# Fitting a minibinder to a GCN5-related acetyltransferase

This site asks a binder to shield oily side chains from water while satisfying the charged and polar groups beside them. It belongs to a GCN5-related N-acetyltransferase from Pseudonocardiaceae, and the binder is a 93-residue miniprotein. The structures are computer-generated, and every binding effect is predicted from them rather than measured.

Target sequence: MIVRLIPLDEAGTEALLAVAVAQAEPAEVMPVDGPTGWTEATKAAFRDFHAAHRDGALGTVMYAIDVRGETAGMIRLARVGPGVAETGMWLGRAMRSKGVGVDALRALLEIAVETGFHTVRAETTPDNTAAIRALARCGAVLTTTPTSVTAELHPTS

Starting binder: DEVRRELRRLLEDFLDDRMRRRIRREIEEDGWELRRRLRRQIRELIRRDDDFRLGMAEVEFVEDSVVVLLFVRRRGGEPRFYEIDIPLDGRRR

In silico complex, binder last:
């Protein structure tokens, strides 16, 4: 599937929010806790969270995942140390289980190399089998505990 | 903003001189694990305070600062987003 990663701007953030409201829960798309729904407060939080990271602010670049002109979700590349980045991704329900996640992660790893990262880390939960499979298919070394699965990717040749 | 000032005070008490020096060193060693640990610690710090209901906490490292992103409701209030920059060099910004 042809996947493009487009750096988020304000218009892209609105398109992404529309996908999130229709096809995701707040906790799937930003680090919120507790029972939530898409209220005006959580929509505002979504906008503020993404605005805080706009244009690589705070050492993080957020990308819209574009599939043939449709916004599918978001993937990010966050600097967490010398030569080390963290990634995280979410997809709208309509785009899940179609190989989009693997393709988006591969595209992000190319950007990571071009940007000078030699190591990319990720974390998910043990019940997120789709994320675990995508990480494994991209060559991650996985470490599993009862509450988390952490990944280490070395995209350099 | 009274909530922002109170949150900043809690974070500055937690991120004292000794902690800030340790953080500067550990970012070079394992910044990813440090970030995960700080996130957990800050979530616990805010949750212990009876005045707040935490909806989100994230930590970012930017040059010589720890930037804490919080989505927090004060008792009786609406949840709001806060971006709080804590300089590691001890200087106020």
């Amino acid at each position: 599937m042809i996947v493009r990663l487009i750096p988020l701007d304000e218009a892209g953030t609105e398109a992404l929010l529309a996908v999130a409201v229709a096809q995701a829960e707040p906790a799937e798309v930003m680090p919120v806790d507790g029972p939530t729904g898409w209220t005006e407060a959580t929509k505002a939080a979504f906008r503020d969270f993404h605005a805080a990271h706009r244009d690589g602010a705070l050492g993080t670049v957020m990308y819209a995942i574009d599939v043939r002109g449709e916004t599918a979700g978001m993937i990010r590349l966050a600097r967490v140390g010398p030569g080390v980045a963290e990634t995280g991704m979410w997809l709208g329900r309509a785009m899940r289980s179609k190989g989009v996640g693997v393709d988006a992660l591969r595209a992000l790893l190319e950007i990571a190399v071009e940007t000078g990262f030699h190591t990319v880390r990720a974390e998910t939960t043990p019940d997120n089998t789709a994320a675990i499979r995508a990480l494994a298919r991209c060559g991650a070394v996985l470490t599993t505990t009862p509450t988390s699965v952490t990944a280490e990717l070395h995209p350099t040749s | 903003d009274e909530v922002r000032r109170e949150l900043r005070r809690l974070l500055e008490d937690f991120l004292d001189d000794r902690m800030r020096r340790r953080i500067r060193r550990e970012i070079e060693e394992d910044g990813w694990e440090l970030r995960r640990r700080l996130r957990r610690q800050i979530r616990e710090l805010i949750r212990r305070d009876d005045d707040f209901r935490l909806g989100m906490a994230e930590v970012e490292f930017v040059e010589d600062s720890v930037v804490v992103l919080l989505f927090v409701r004060r008792r009786g209030g609406e949840p709001r987003f806060y971006e709080i920059d804590i300089p590691l060099d001890g200087r106020r910004r």

Every swap is made in the binder. Each variant is built on and compared with the baseline, the best design up to that point.

## 1. Positions 36 and 60

Does R36Q/E60M gain or lose affinity?

Result: It is predicted to lose affinity. On the binder's third helix, Arg36 forms a salt bridge with target Glu123, which neutral Gln reduces to a hydrogen bond. On the first strand, Met60 still touches target Leu58 but lacks Glu60's hydrogen bond to target His53. Either loss may outweigh a new salt bridge from binder Glu33 to target Arg121.

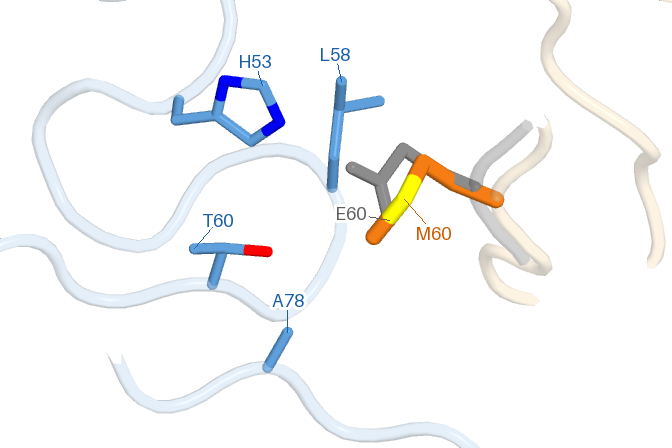
E60M near target His53, Leu58 and Thr60, with the old side chain gray, the new one orange and target residues blue. Here and below, any dashes link polar atoms that lie close in one sampled model; a bond that most other predictions lack is treated as absent in the text.

## 2. Positions 28, 36 and 60

Does E28T/R36M/E60Q damage binding?

Result: It does; modelled binding suffers. Met36 has no charge to offer target Glu123 and only grazes it. Gln60 stays against target Leu58 but, although polar, loses the bond to target His53. Thr28, on the second helix, gives up a faint contact with target Pro82. The lost polar pairings are the likelier cause.

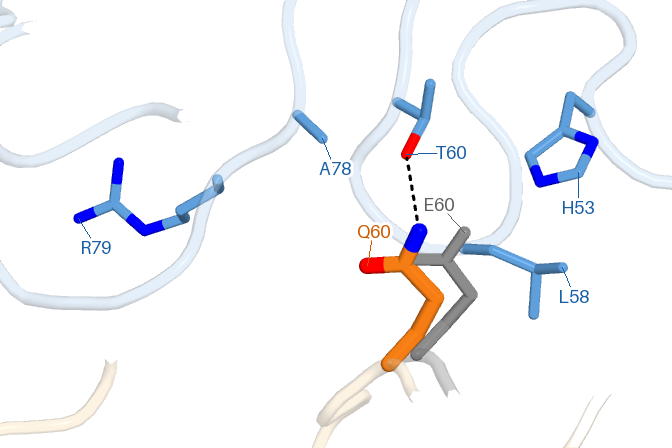
E60Q beside target His53, Leu58 and Thr60.

## 3. Positions 36, 62 and 69

Keep or cut R36M/V62T/L69E?

Result: Cut; predicted binding is far worse. The variant has no reliable placement, so only the old contacts offer clues. Binder Val62 and Leu69, on adjacent strands, cover target Leu58, and Leu69 also meets target Phe49. Putting a hydroxyl and a charge against that oily patch is probably costly, and the Arg36 salt bridge is forfeited too.

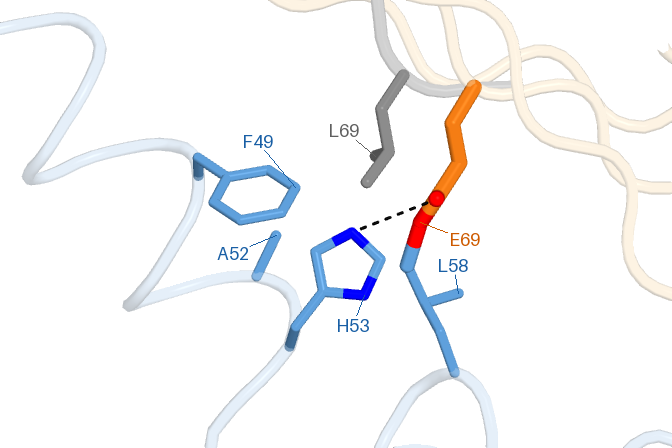
L69E with target Phe49, Ala52, His53 and Leu58.

## 4. Positions 56, 61 and 69

Which way does M56V/F61I/L69W move affinity?

Result: Sharply down, by prediction. On the first strand, Val56 keeps Met56's contacts with target Pro31 and Val32 but falls short of target Phe49. Bulky Trp69 also leaves Phe49, lying against target His53 and Leu58, while Ile61 loses Phe61's light touch on the target. All are hydrophobic, which suggests that reach and shape matter too.

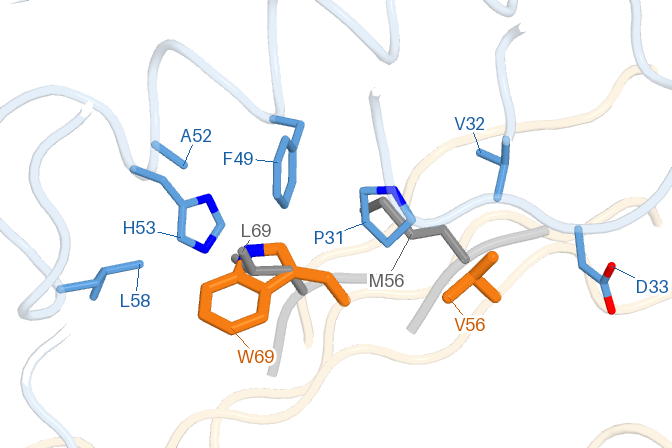
L69W and M56V among target Pro31, Val32, Phe49, His53 and Leu58.

## 5. Positions 31, 56 and 79

Does G31V/M56W/P79V harm binding?

Result: It does, severely, in the prediction. No convincing complex emerges. In the baseline, Gly31 on the third helix skims target Val80, Met56 fits against target Pro31, Val32 and Phe49, and Pro79 in a loop rests on target Ala41. Rigid Trp may not fit where flexible Met does, but either Val could also be responsible.

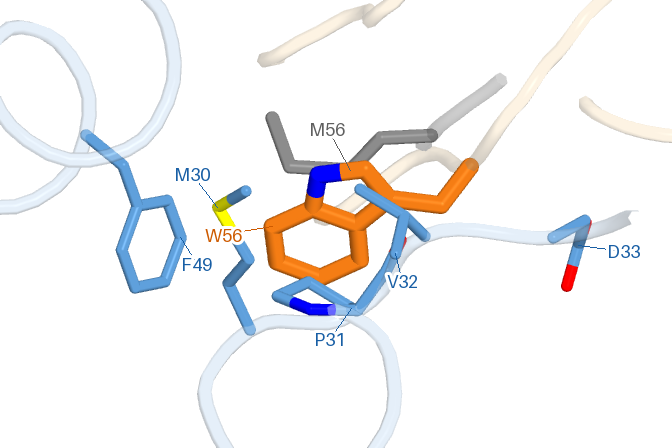
M56W, overlaid on the baseline pose, near target Pro31, Val32 and Phe49.

## 6. Positions 31 and 69

What is the call on G31Y/L69V?

Result: Cut; computed binding falls steeply. How this variant would sit is uncertain. Tyr31 adds a large ring where Gly passes close to target Val80, and Val69 may be too short to span target Phe49 and Leu58 as Leu does. Crowding, a gap or both could explain the loss.

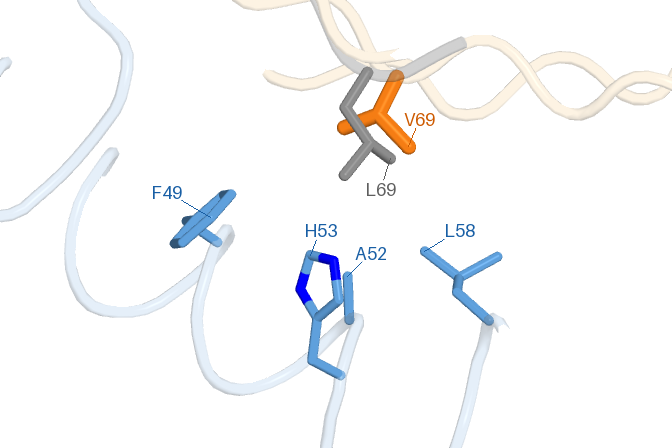
L69V with target Phe49 and Leu58.

## 7. Positions 28, 67 and 81

Does affinity rise or fall with E28V/V67W/F81N?

Result: It is expected to fall a long way. No trustworthy pose is found. Baseline Phe81, on the third strand, lies across target Asp48, Phe49 and Ala52, a helix face that small, polar Asn would probably cover poorly. Trp67 is much bulkier than the Val touching target Leu58, whereas Glu28 has little contact to lose.

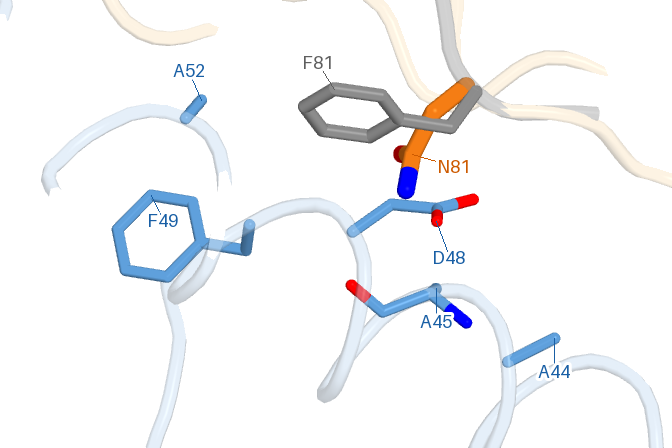
F81N, overlaid on the baseline pose, beside target Asp48, Phe49 and Ala52.

## 8. Positions 43 and 67

Is R43L/V67L damaging?

Result: It is; predicted binding suffers badly. The contacts do not explain why. Position 43, on the third helix, has no lasting target contact as Arg or Leu, and Leu67 meets target Leu58 just as Val does. Val generally suits strands better than Leu, so an effect on the binder's own sheet is possible.

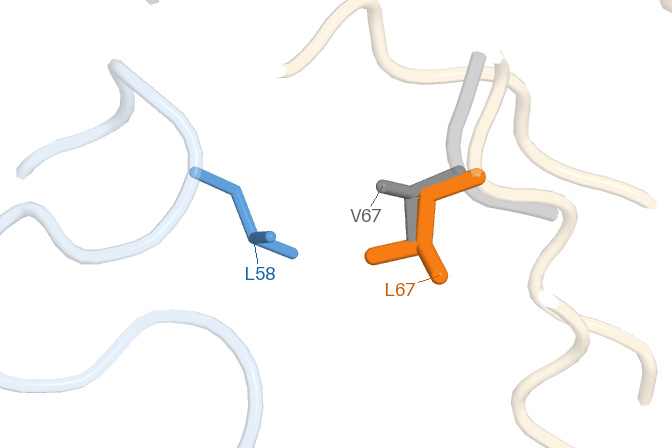
V67L next to target Leu58.

## 9. Positions 54, 55 and 71

Keep, cut or indifferent on L54V/G55A/F71Y?

Result: Indifferent; modelled binding is flat, so the baseline stays. Val54 brushes target Asp33 as Leu does, and Ala55 preserves Gly55's backbone hydrogen bond to that residue. On the second strand, Tyr71 retains Phe71's contact with target Ala45 and trades packing on target Ala41 for a hydrogen bond to its backbone. Binder Pro79 also leaves Ala41, so gains and losses may cancel.

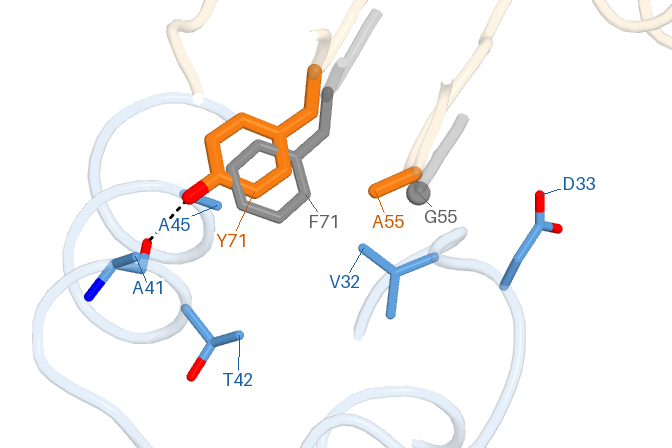
F71Y and G55A with target Asp33, Ala41 and Ala45.

## 10. Positions 35, 39 and 55

Does R35T/R39K/G55V gain or lose affinity?

Result: It loses heavily in the model. On the third helix, Arg35 pairs with target Glu86, though close to the like charge of target Arg76. Short Thr only brushes target Val80, and Lys39 takes over the salt bridge. Val55 keeps the backbone bond to target Asp33, but binder Phe81 slips off target Phe49. The added bulk of Val55 may disturb the sheet's seating.

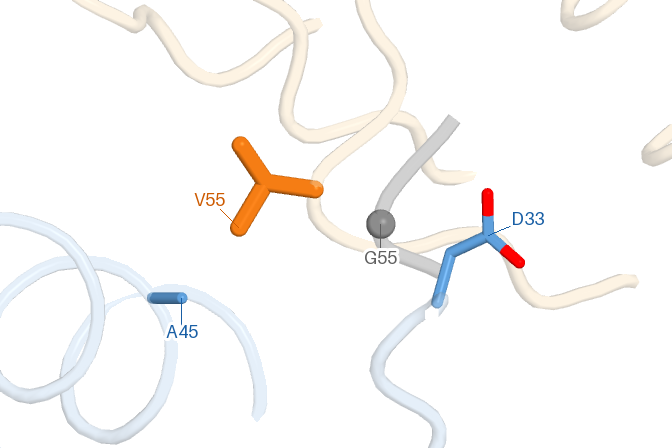
G55V near target Asp33 and Ala45.

## 11. Positions 32 and 35

Does W32F/R35H hurt binding?

Result: It doesn't; predicted binding improves, and this variant becomes the baseline. On the third helix, Phe32 keeps Trp32's contacts with target Glu86, Arg121 and Ala122, exchanging target Val80 for Thr150. His35 now covers Val80 and hydrogen-bonds to Glu86, without placing a full charge beside target Arg76. Binder Arg36 gains a hydrogen bond to target Ser148. The smaller pair seems to seat the helix better, though neither swap can be credited alone.

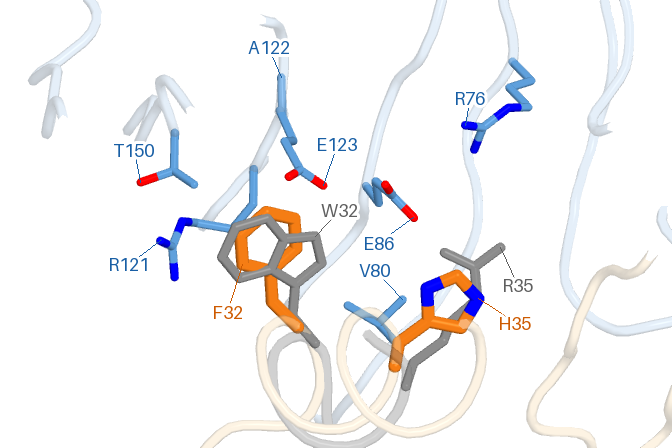
W32F and R35H among target Arg76, Val80, Glu86, Arg121 and Thr150.

## 12. Positions 39, 61 and 67

What is the verdict on R39E/F61H/V67M?

Result: Cut; expected binding is much worse. The variant finds no dependable pose. Glu39 brings negative charge near target Glu86 and Glu123, which plausibly repel it. His61 is more polar than the Phe now resting on target Val80, and Met67 is longer than the Val against target Leu58. Any of these could contribute.

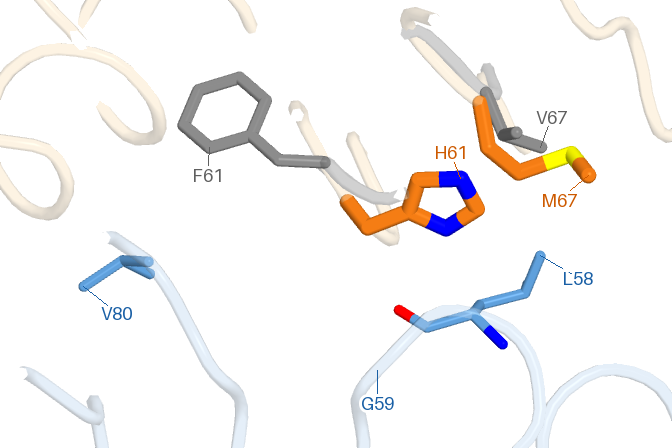
F61H and V67M, overlaid on the baseline pose, with target Leu58 and Val80.

## 13. Positions 34, 60 and 71

Which way does L34A/E60Y/F71V move affinity?

Result: Up, by prediction, making this the new baseline. Tyr60 hydrogen-bonds to target His53 and touches target Leu58 as Glu does, and adds packing against His53, though a bond to target Thr60 goes. Val71 keeps target Ala45 but leaves Ala41; position 34, on the third helix, has no stable target contact either way.

Binder Arg53 pairs with target Asp33 as binder Arg47 and Gly55 let go, and Arg39 pairs with target Glu86. Tyr's combination of ring and hydroxyl is a plausible source of the gain, but it is not tested alone.

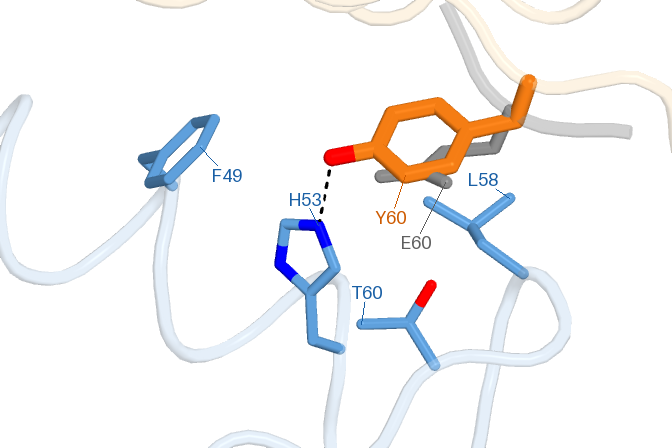
E60Y with target Phe49, His53, Leu58 and Thr60.

## 14. Positions 31, 58 and 81

Does G31L/E58D/F81I damage binding?

Result: It does; computed binding drops sharply. The binder shifts on the target. Asp58, on the first strand, loses Glu58's contact with target Phe49, and Ile81 leaves target Asp48 and Phe49 for Leu58. Leu31 presses on target Val80 and Val84, while binder Phe32 slides off target Glu86, Ala122 and Thr150. The new contacts apparently cannot replace the old fit.

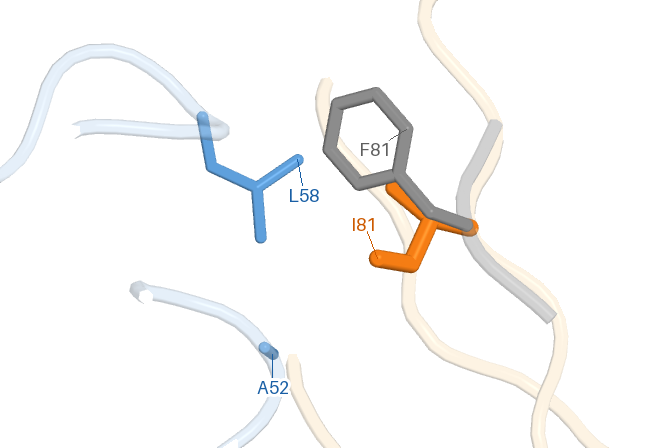
F81I near target Ala52 and Leu58, with the old binder overlaid on the new pose.

## 15. Positions 31, 35 and 36

Keep, cut or indifferent on G31P/H35R/R36Q?

Result: Indifferent; predicted binding is about level, and the baseline stands. Compact Pro31 settles against target Val80 and Gly81. Arg35 keeps His35's contact with Val80 and pairs with target Glu86 in place of binder Arg39. Gln36 hydrogen-bonds to target Glu123 but loses Arg36's salt bridge and its reach to target Ser148 and Thr150. These exchanges seem to balance, so Arg36 appears replaceable in this setting.

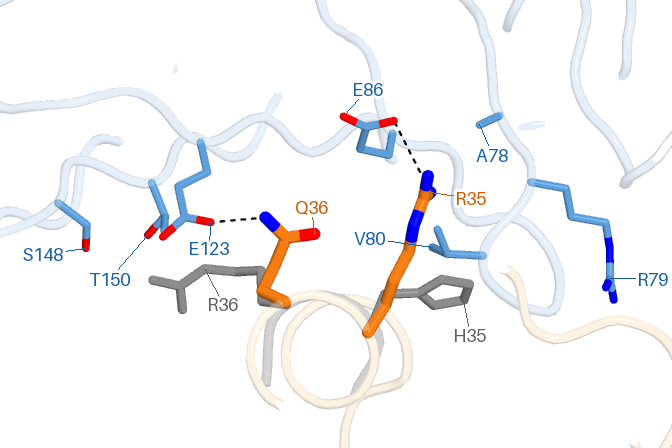
R36Q and H35R with target Val80, Glu86, Glu123, Ser148 and Thr150.

## 16. Positions 32 and 73

Does F32L/R73T gain or lose affinity?

Result: It loses modelled affinity. Leu32 still meets target Arg121 but exchanges Phe32's contacts with target Glu86, Ala122 and Thr150 for Val80 and Val84. Binder Arg36 also loses target Ser148 and Thr150. On the second strand, Thr73 cannot reproduce Arg73's salt bridge to target Asp33. The missing ring, the missing charge or both may be responsible.

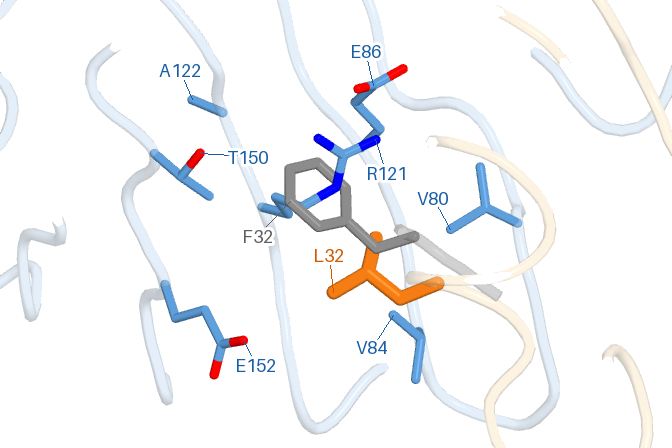
F32L among target Val80, Val84, Glu86, Arg121 and Thr150.

## What the target wants

The best design comes from variant 13 and carries W32F/L34A/R35H/E60Y/F71V. It is predicted to bind far better than the starting binder, with a confidently modelled interface.

Final binder: DEVRRELRRLLEDFLDDRMRRRIRREIEEDGFEAHRRLRRQIRELIRRDDDFRLGMAEVYFVEDSVVVLLVVRRRGGEPRFYEIDIPLDGRRR

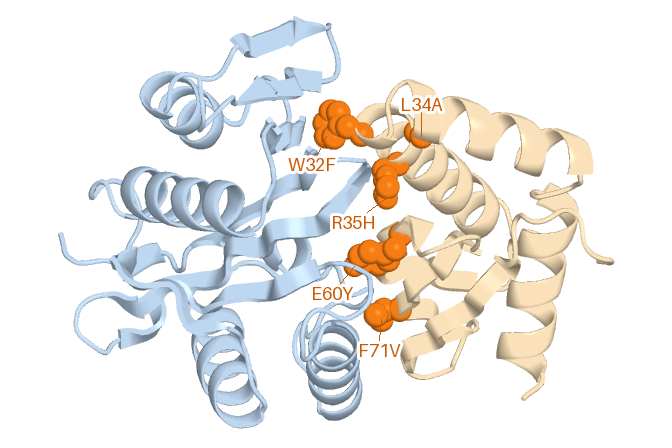
The whole final complex, with the target pale blue, the binder pale orange and side chains that differ from the start as orange spheres.

Because every variant combines swaps, preferences at single positions are inferences. On the binder's sheet, the predictions favor well-fitted hydrophobic cover: Met56, Leu69 and Phe81 on target Phe49, and Val62, Val67 and Leu69 around target Leu58. Binder position 60 does best with Tyr, which both packs against target His53 and hydrogen-bonds to it. Position 71 appears to accept Phe, Tyr or Val against target Ala45.

On the binder's third helix, they favor an aromatic ring at 32, preferably Phe, with His or Arg at 35 against target Val80. Positive charge suits the acidic spots: binder Arg36, Arg39 and Arg40 pair with target Glu123, Arg39 also with target Glu86, and binder Arg53 and Arg73 with target Asp33.

The predictions argue against negative charge at binder position 39, polar groups in the oily patch, and Val, Leu or Tyr at 31, where Gly and Pro are tolerated. They also discourage resizing binder positions 56, 67, 69 and 81: every variant that alters one is predicted to bind far worse, even when the replacement is hydrophobic.